The target was a bacterial CobQ/CobB/MinD/ParA nucleotide binding domain-containing protein.

Target sequence: MSAKIIAVVNQKGGAGKTTLAMLLAGSLADRGKRVLVADADAQNTALHWSGMGAAMGVVFPAEVEDVSGEEGKLHKALRKRSEEFDYIVIDSPPAAAASVTVSALRVAHLALVPVIPSPLDLWASVRIREAIVLARHKNPELDARLVVNQLQLNTLLAREVLGMLPEFGIPMLAANLKSRTAYRQCAALGASIQSLGSRAALAVMEVDALRREVEDLLRGR

Starting minibinder sequence: FLKVEPEDSENGYTTQEQVDMYKDLIRQNRKEIRILRRLARRLRRRAKRDPDFKDLYDTALDLIAFLKKAIRYFKRELRKALRQRRRERRQ

Computed backbone of the complex, before any changes:
Amino acid sequence: MSAKIIAVVNQKGGAGKTTLAMLLAGSLADRGKRVLVADADAQNTALHWSGMGAAMGVVFPAEVEDVSGEEGKLHKALRKRSEEFDYIVIDSPPAAAASVTVSALRVAHLALVPVIPSPLDLWASVRIREAIVLARHKNPELDARLVVNQLQLNTLLAREVLGMLPEFGIPMLAANLKSRTAYRQCAALGASIQSLGSRAALAVMEVDALRREVEDLLRGR
Amino acid sequence: FLKVEPEDSENGYTTQEQVDMYKDLIRQNRKEIRILRRLARRLRRRAKRDPDFKDLYDTALDLIAFLKKAIRYFKRELRKALRQRRRERRQ
């Protein structure tokens, strides 16, 4: 059986993509799945997340490997590994820059696009959607979802942007991530959200909802 | 602008695929311009009174201008790909 491949691709704005990738991968792995996080960003933030845990005696439940050197060949490298894992989660660099992002989308079953509602997301959404159009010529079954990160719907502007973004052709995932200290704590400790215990119960529920929706989208793929 | 890699590269696209991809990019960009014009019209009055809506309105206009430039670029690349396809069909 081959792995189901999830590409986490930035619309812009940084840290939300690695947090999403590691929270999702950790949640899948904590449920007994064989999971690889393919760190395709030369900044290696995902590697640092898992490396912090090892230094502190905490084992991150998914495997994490640096694949940023594969660049435009990433899809070929991951196909060779597909039988070793149930899931591969790709942590991609910013979409505007990267032959590696196009390569990730060529092999992915699902693209997750984290968004924080702002006018800059209009720019980012155009760029990532053009990458998806290109990838679909080699990967016509590629699915994609926007994932709202750091949700705060306290302004009319935020609501206007969120209502607008799906019109560009990427539907929104029902699950979203709020701004939570627990997610920053996971990154600092190199941990999965489930490993933080009862103090993170609301965060665990949020990540579980994300995991379940992603599993449902990938069922039968 | 995103570039379509040539067939000779390890990850490249055939000439026919390049034609199809540039057509799709042009079509998508035109759709996006229509959406952004609708947004700008809806926001115009609010943008006069609210700096955050002014930023969103200006961003929509800037993106329309960018997409028009992108369409011009993709049309040039499409013409190159069509000439190459005609050449290949003669051989």
């Amino acid at each position: 059986m081959s792995a189901k491949i999830i590409a986490v691709v930035n619309q812009k704005g940084g840290a939300g993509k690695t947090t999403l990738a590691m929270l999702l991968a950790g949640s899948l792995a904590d449920r007994g799945k064989r999971v690889l996080v393919a760190d395709a960003d030369a900044q290696n933030t995902a590697l640092h997340w898992s490396g912090m845990g090892a230094a502190m005696g905490v084992v991150f439940p998914a495997e994490v490997e640096d694949v940023s050197g594969e660049e435009g060949k990433l899809h070929k490298a991951l196909r060779k590994r597909s039988e070793e894992f149930d899931y591969i989660v790709i942590d991609s660099p910013p979409a505007a820059a990267a032959s590696v992002t196009v390569s990730a989308l060529r092999v992915a079953h699902l693209a997750l696009v984290p968004v924080i509602p702002s006018p800059l997301d209009l720019w980012a959404s155009v760029r990532i959607r053009e990458a998806i159009v290109l990838a679909r010529h080699k990967n016509p079954e590629l699915d994609a979802r926007l994932v709202v990160n750091q949700l705060q719907l306290n302004t009319l502007l935020a609501r206007e942007v969120l209502g607008m973004l799906p019109e560009f052709g990427i539907p929104m995932l029902a699950a979203n991530l709020k701004s939570r200290t627990a997610y920053r704590q996971c990154a600092a400790l190199g941990a999965s959200i489930q490993s933080l215990g009862s103090r993170a119960a609301l965060a665990v529920m949020e990540v579980d909802a994300l995991r379940r929706e992603v599993e449902d989208l990938l069922r039968g793929r | 602008f995103l570039k379509v890699e040539p067939e000779d590269s390890e990850n490249g696209y055939t000439t026919q695929e390049q034609v199809d991809m540039y057509k799709d990019l042009i079509r998508q960009n035109r759709k996006e311009i229509r959406i952004l014009r609708r947004l700008a019209r809806r926001l115009r009055r609010r943008a006069k009174r609210d700096p955050d809506f002014k930023d969103l309105y200006d961003t929509a206009l800037d993106l329309i201008a960018f997409l028009k430039k992108a369409i011009r670029y993709f049309k040039r690349e499409l013409r190159k790909a069509l000439r190459q396809r005609r050449r290949e069909r003669r051989q």

All structures and changes in binding described here were computed predictions, not measurements.

The first mutant, Q28F+E32A in binder helix 1, was superior to the start by the score. Q28 had hydrogen-bonded to the backbone of target F168, whereas the new ring lay against target V126, R129 and E130. A32 gave up a salt bridge to target R129 but still touched F168. Nonpolar packing may have suited this patch better than polar links, though neither swap was tested alone. Both were carried forward.

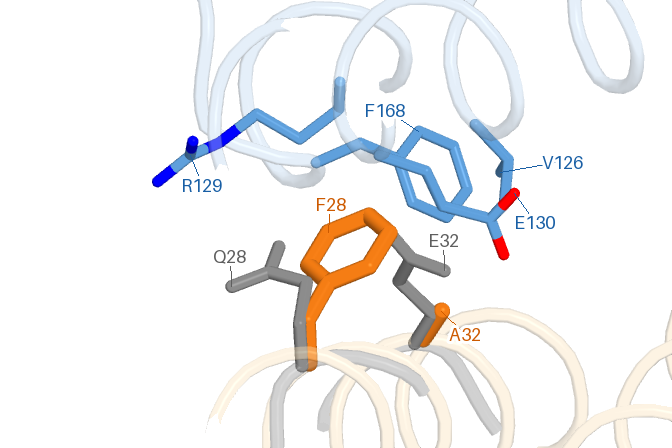
Q28F+E32A, with old side chains in gray, new ones in orange, and target V126, R129, E130 and F168 in blue. Only one of the repeated predictions is pictured each time, with dashes for its possible hydrogen bonds; the text counts only contacts that most of the models share.

L39M, also in helix 1, scored level with the best design so far and was not kept. Leucine had touched target E160 and M164, while methionine reached M164, E167 and F168, apparently an even trade between hydrophobic side chains.

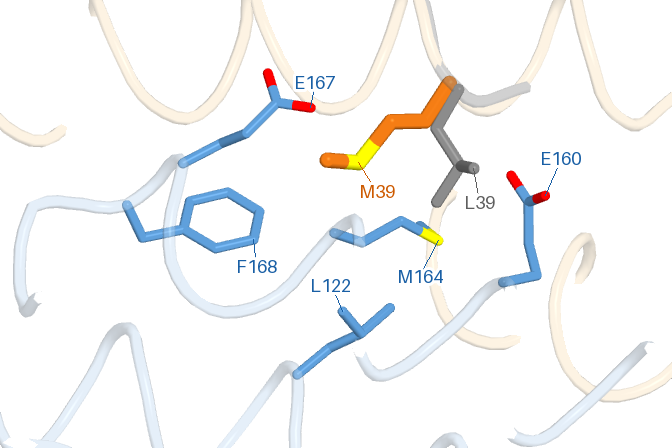
L39M beside target E160, M164, E167 and F168.

V4I+N11Q, in the binder's N-terminal loop, made no real difference and was set aside. I4 rested more fully on target L134. Q11 lost asparagine's hydrogen bonds to target G72 and R106 but found the backbone of S99, so gains and losses may have cancelled.

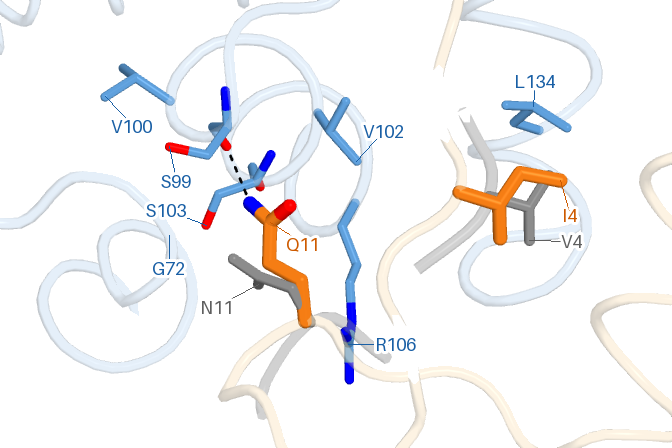
V4I+N11Q near target G72, S99, R106 and L134.

Pairing swaps in the two helices, I35G+D55Y tied with the best design so far, which stayed in place. Glycine gave up most of the packing against target E167 and F168, while Y55 settled onto target P119, which aspartate had only grazed. Either I35 mattered little or the tyrosine made up for it.

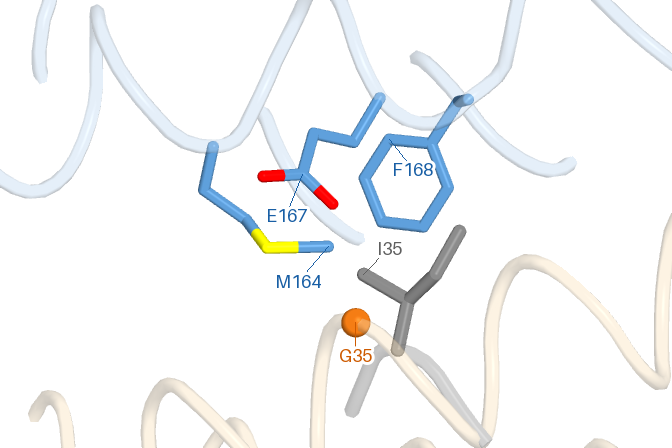
I35G opposite target M164, E167 and F168.

F53L+L56F in helix 2 left the score essentially unchanged and was dropped. The smaller L53 largely withdrew from target L156, L157 and E160, while F56 kept leucine's partners and added target E160. Moving the aromatic ring one helical turn seemed merely to redistribute the packing.

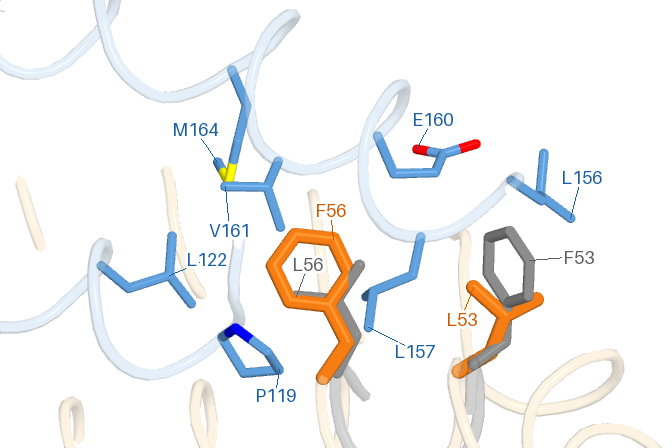
F53L+L56F among target P119, L122, L156, L157, E160 and V161.

The helix 1 mutant D24G+R42I was far inferior by the score and was rejected. I42 still touched target E160 but could not replace arginine's salt bridge to it. D24 had only brushed target V133, and glycine made no steady contact. The lost charge pair could have been responsible, as could glycine's tendency to loosen a helix.

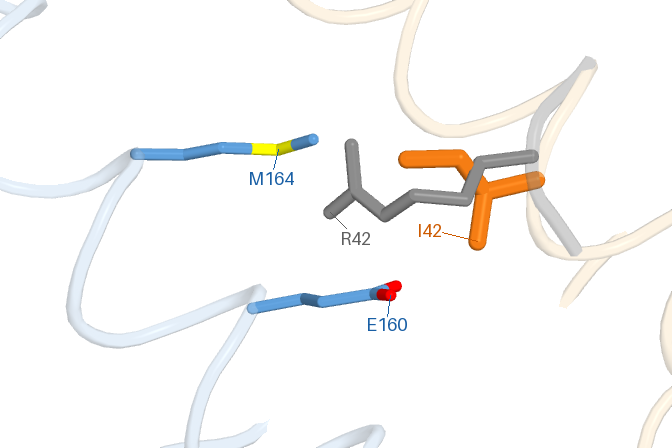
R42I near target E160 and M164, with the old binder overlaid on the new pose.

N29D in helix 1 proved superior by the score and became the best design so far. Asparagine had hydrogen-bonded to target E130, and aspartate put a negative charge against that same acid, which would normally be unfavorable. The local contacts thus did not explain the gain. Elsewhere, binder E10 formed a salt bridge with target K73, and binder L39 reached target L122.

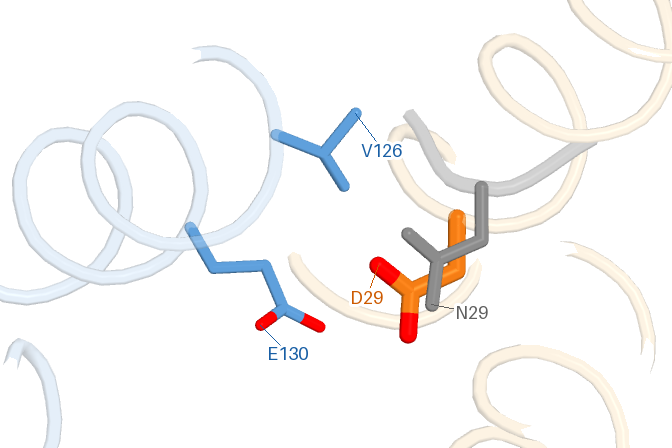
N29D next to target V126 and E130.

With M21A+L43I, both in helix 1, the design was again superior by the score, and both swaps were kept. A21 retained methionine's contact with target H137 but released L134, while I43 touched target E160 as leucine had. In the binder loop, V4 now lay against target L134, and E5 and N11 gained hydrogen bonds to target S99. The smaller residue at 21 may have let the loop settle, but its effect was not isolated.

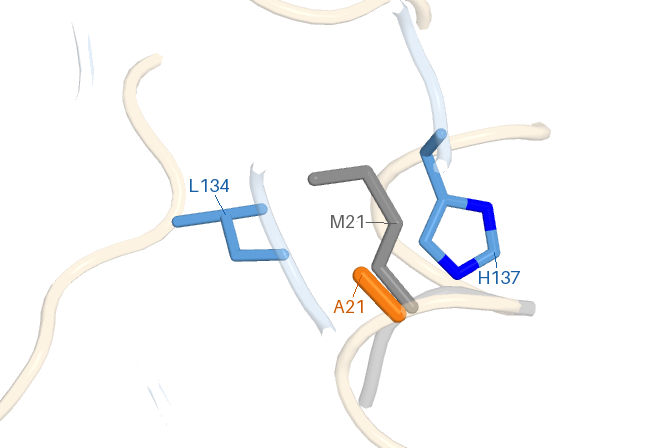
M21A beside target L134 and H137.

Y13Q+L63Y came out far inferior to the best design so far and was discarded. In the loop, Y13 had spanned target R106, L134, H137 and K138, of which glutamine kept only K138. In helix 2, Y63 gained a hydrogen bond to the backbone of target P119 but lost leucine's contact with V126. Either loss of packing could have hurt.

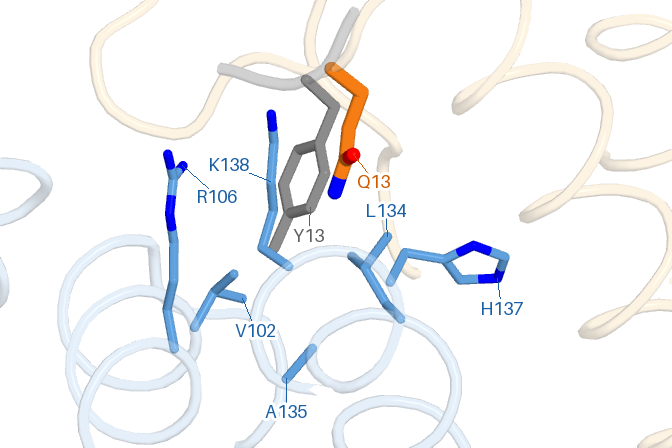
Y13Q among target R106, L134, H137 and K138.

The single loop swap G12Y was inferior by the score and was not adopted. Its backbone hydrogen bond to target R106 survived, but the ring added no contact, and binder E5 and N11 lost hydrogen bonds to target S99. Glycine probably allowed a loop shape that a bulky residue disturbed.

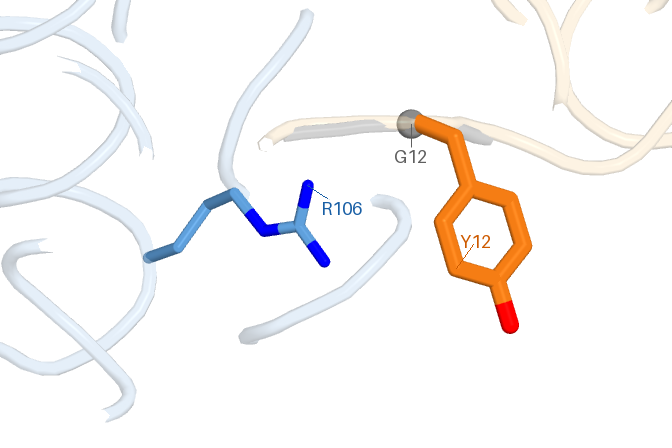
G12Y next to target R106.

The score also ranked V4F+L63M inferior, so neither swap was retained. F4 still touched target L134, and M63 kept target L122, W123 and V126, so the direct contacts offered little explanation. Binder E5 and N11 again lost bonds to target S99, suggesting a displaced loop, although the more flexible methionine could also have carried a cost.

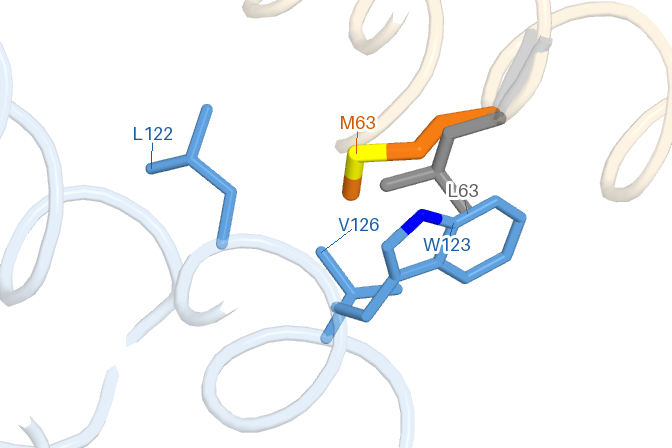
L63M against target L122, W123 and V126.

N11W+F74H was inferior to the best design so far and went no further. N11 had hydrogen-bonded to target S99 and R106. Tryptophan kept only the backbone bond to R106 and lay against target H75, K76 and R79 instead. Position 74 in helix 2 scarcely reached target E130 with either residue, making the lost polar network the likelier cause.

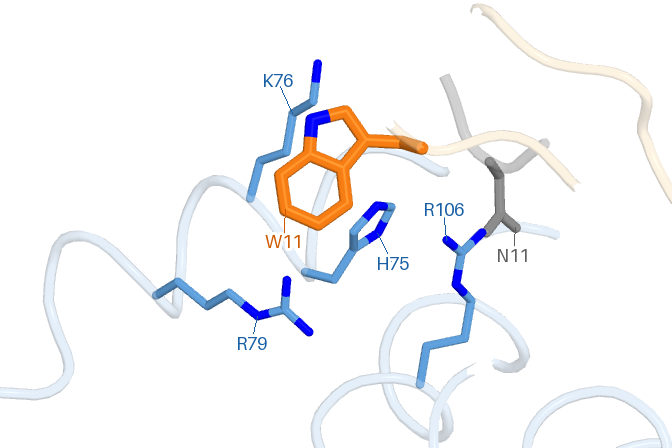
N11W near target H75, K76, R79 and R106, with the old binder overlaid on the new pose.

By the score, G12W+F66I was far inferior, and it was rejected. The backbone hydrogen bond at binder position 12 switched from target R106 to K138, and loop bonds to target S99 were lost. In helix 2, I66 kept target W123 but no longer reached R127. This fitted the idea that position 12 disfavored bulk, with the missing F66 ring perhaps adding to the penalty.

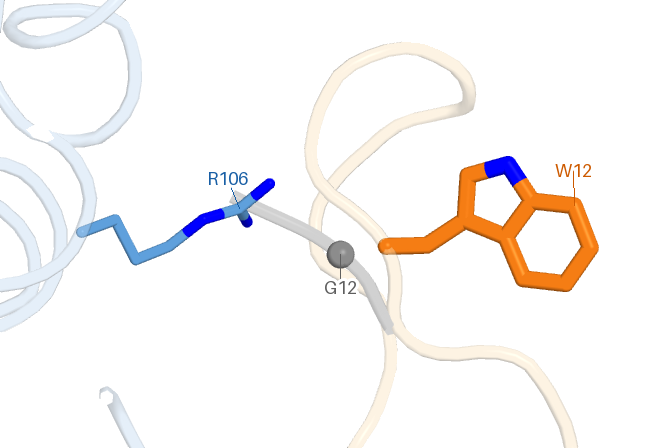
G12W beside target R106.

L67Y in helix 2 gave a mutant inferior by the score, and leucine stayed. Tyrosine kept the contact with target V126, hydrogen-bonded to its backbone and reached E130. However, binder Y13, F28 and L39 lost contact with target R106, F168 and L122, respectively. The larger side chain seemed to gain its bond at the expense of the wider fit.

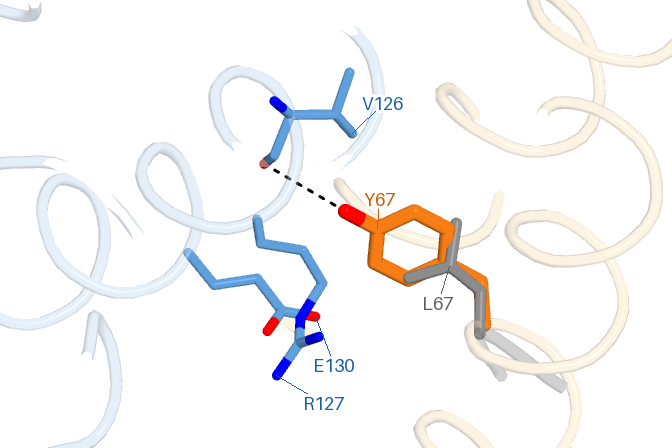
L67Y alongside target V126, R127 and E130.

Y13S+I35V ranked as inferior and was not carried forward. Serine hardly reached target K138 and lost the rest of tyrosine's packing, whereas V35 preserved isoleucine's contacts with target E167 and F168. Since even glycine at 35 had been tolerated in another pair, removing the Y13 ring was the more plausible cause.

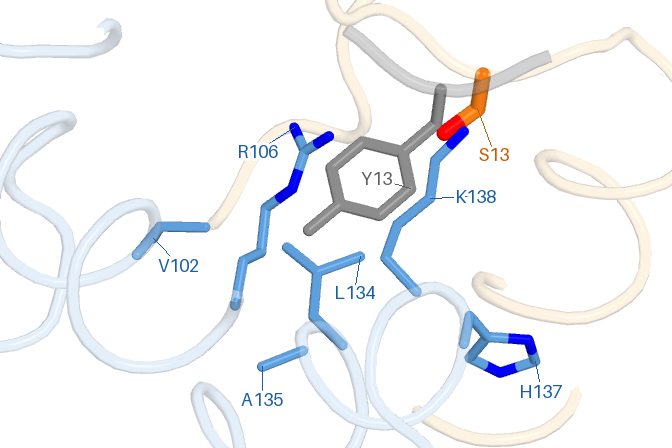
Y13S near target R106, L134, H137 and K138.

F53M+D62S in helix 2 was about equal by the score, leaving the best design so far unchanged. Methionine covered target L156, L157 and E160 as phenylalanine had, and position 62 only skimmed target W123 before and after. An aromatic ring at 53 appeared dispensable.

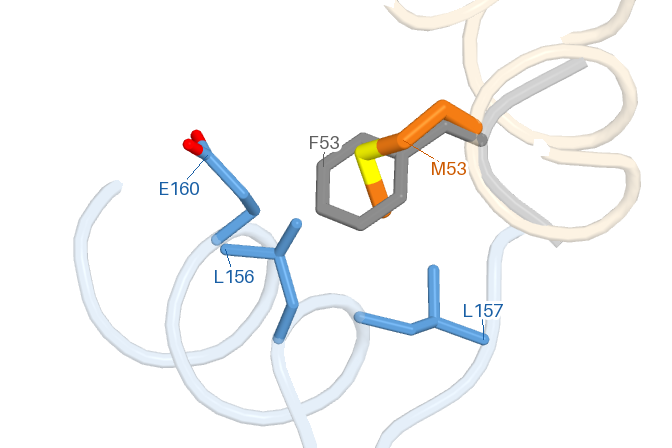
F53M against target L156, L157 and E160.

The best design overall carried M21A+Q28F+N29D+E32A+L43I. It was far superior to the start by the score, and its interface was predicted with confidence.

Final sequence: FLKVEPEDSENGYTTQEQVDAYKDLIRFDRKAIRILRRLARRIRRRAKRDPDFKDLYDTALDLIAFLKKAIRYFKRELRKALRQRRRERRQ

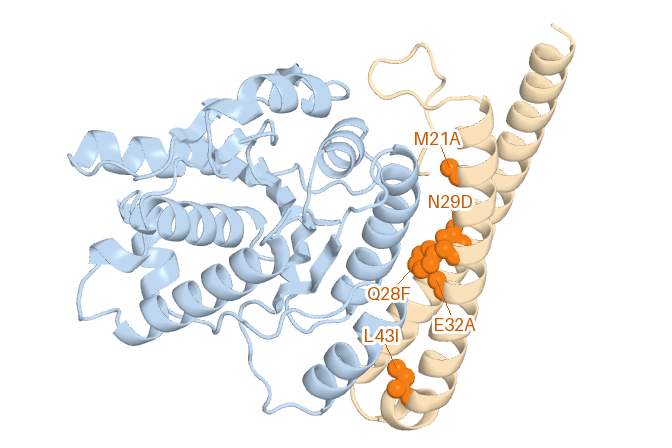
The whole final complex, with the target in pale blue, the binder in pale orange and side chains that differ from the start as orange spheres.

Taken together, the predictions favored a nonpolar helical face over target L122, W123, V126 and F168, supplied by binder F28, A32, L36, L56, L63, F66 and L67. Around it, binder R38 and R42 paired with target E167 and E160, and binder E17 with target K138. They also favored aspartate at binder position 29, for unclear reasons, and a small A21 together with I43. In the binder loop, the preferred arrangement was an amide side chain at 11 near target S99, glycine at 12, and an aromatic ring at 13 across target R106, L134, H137 and K138.

Binder positions 39 and 53 accepted other hydrophobic residues with little predicted effect. The clearest things to avoid were bulk at 12 and tyrosine at 67. Paired swaps also argued, less directly, against shrinking Y13 or F66, replacing L63, placing large rings at 4 or 11, and removing the R42 charge while putting glycine at 24.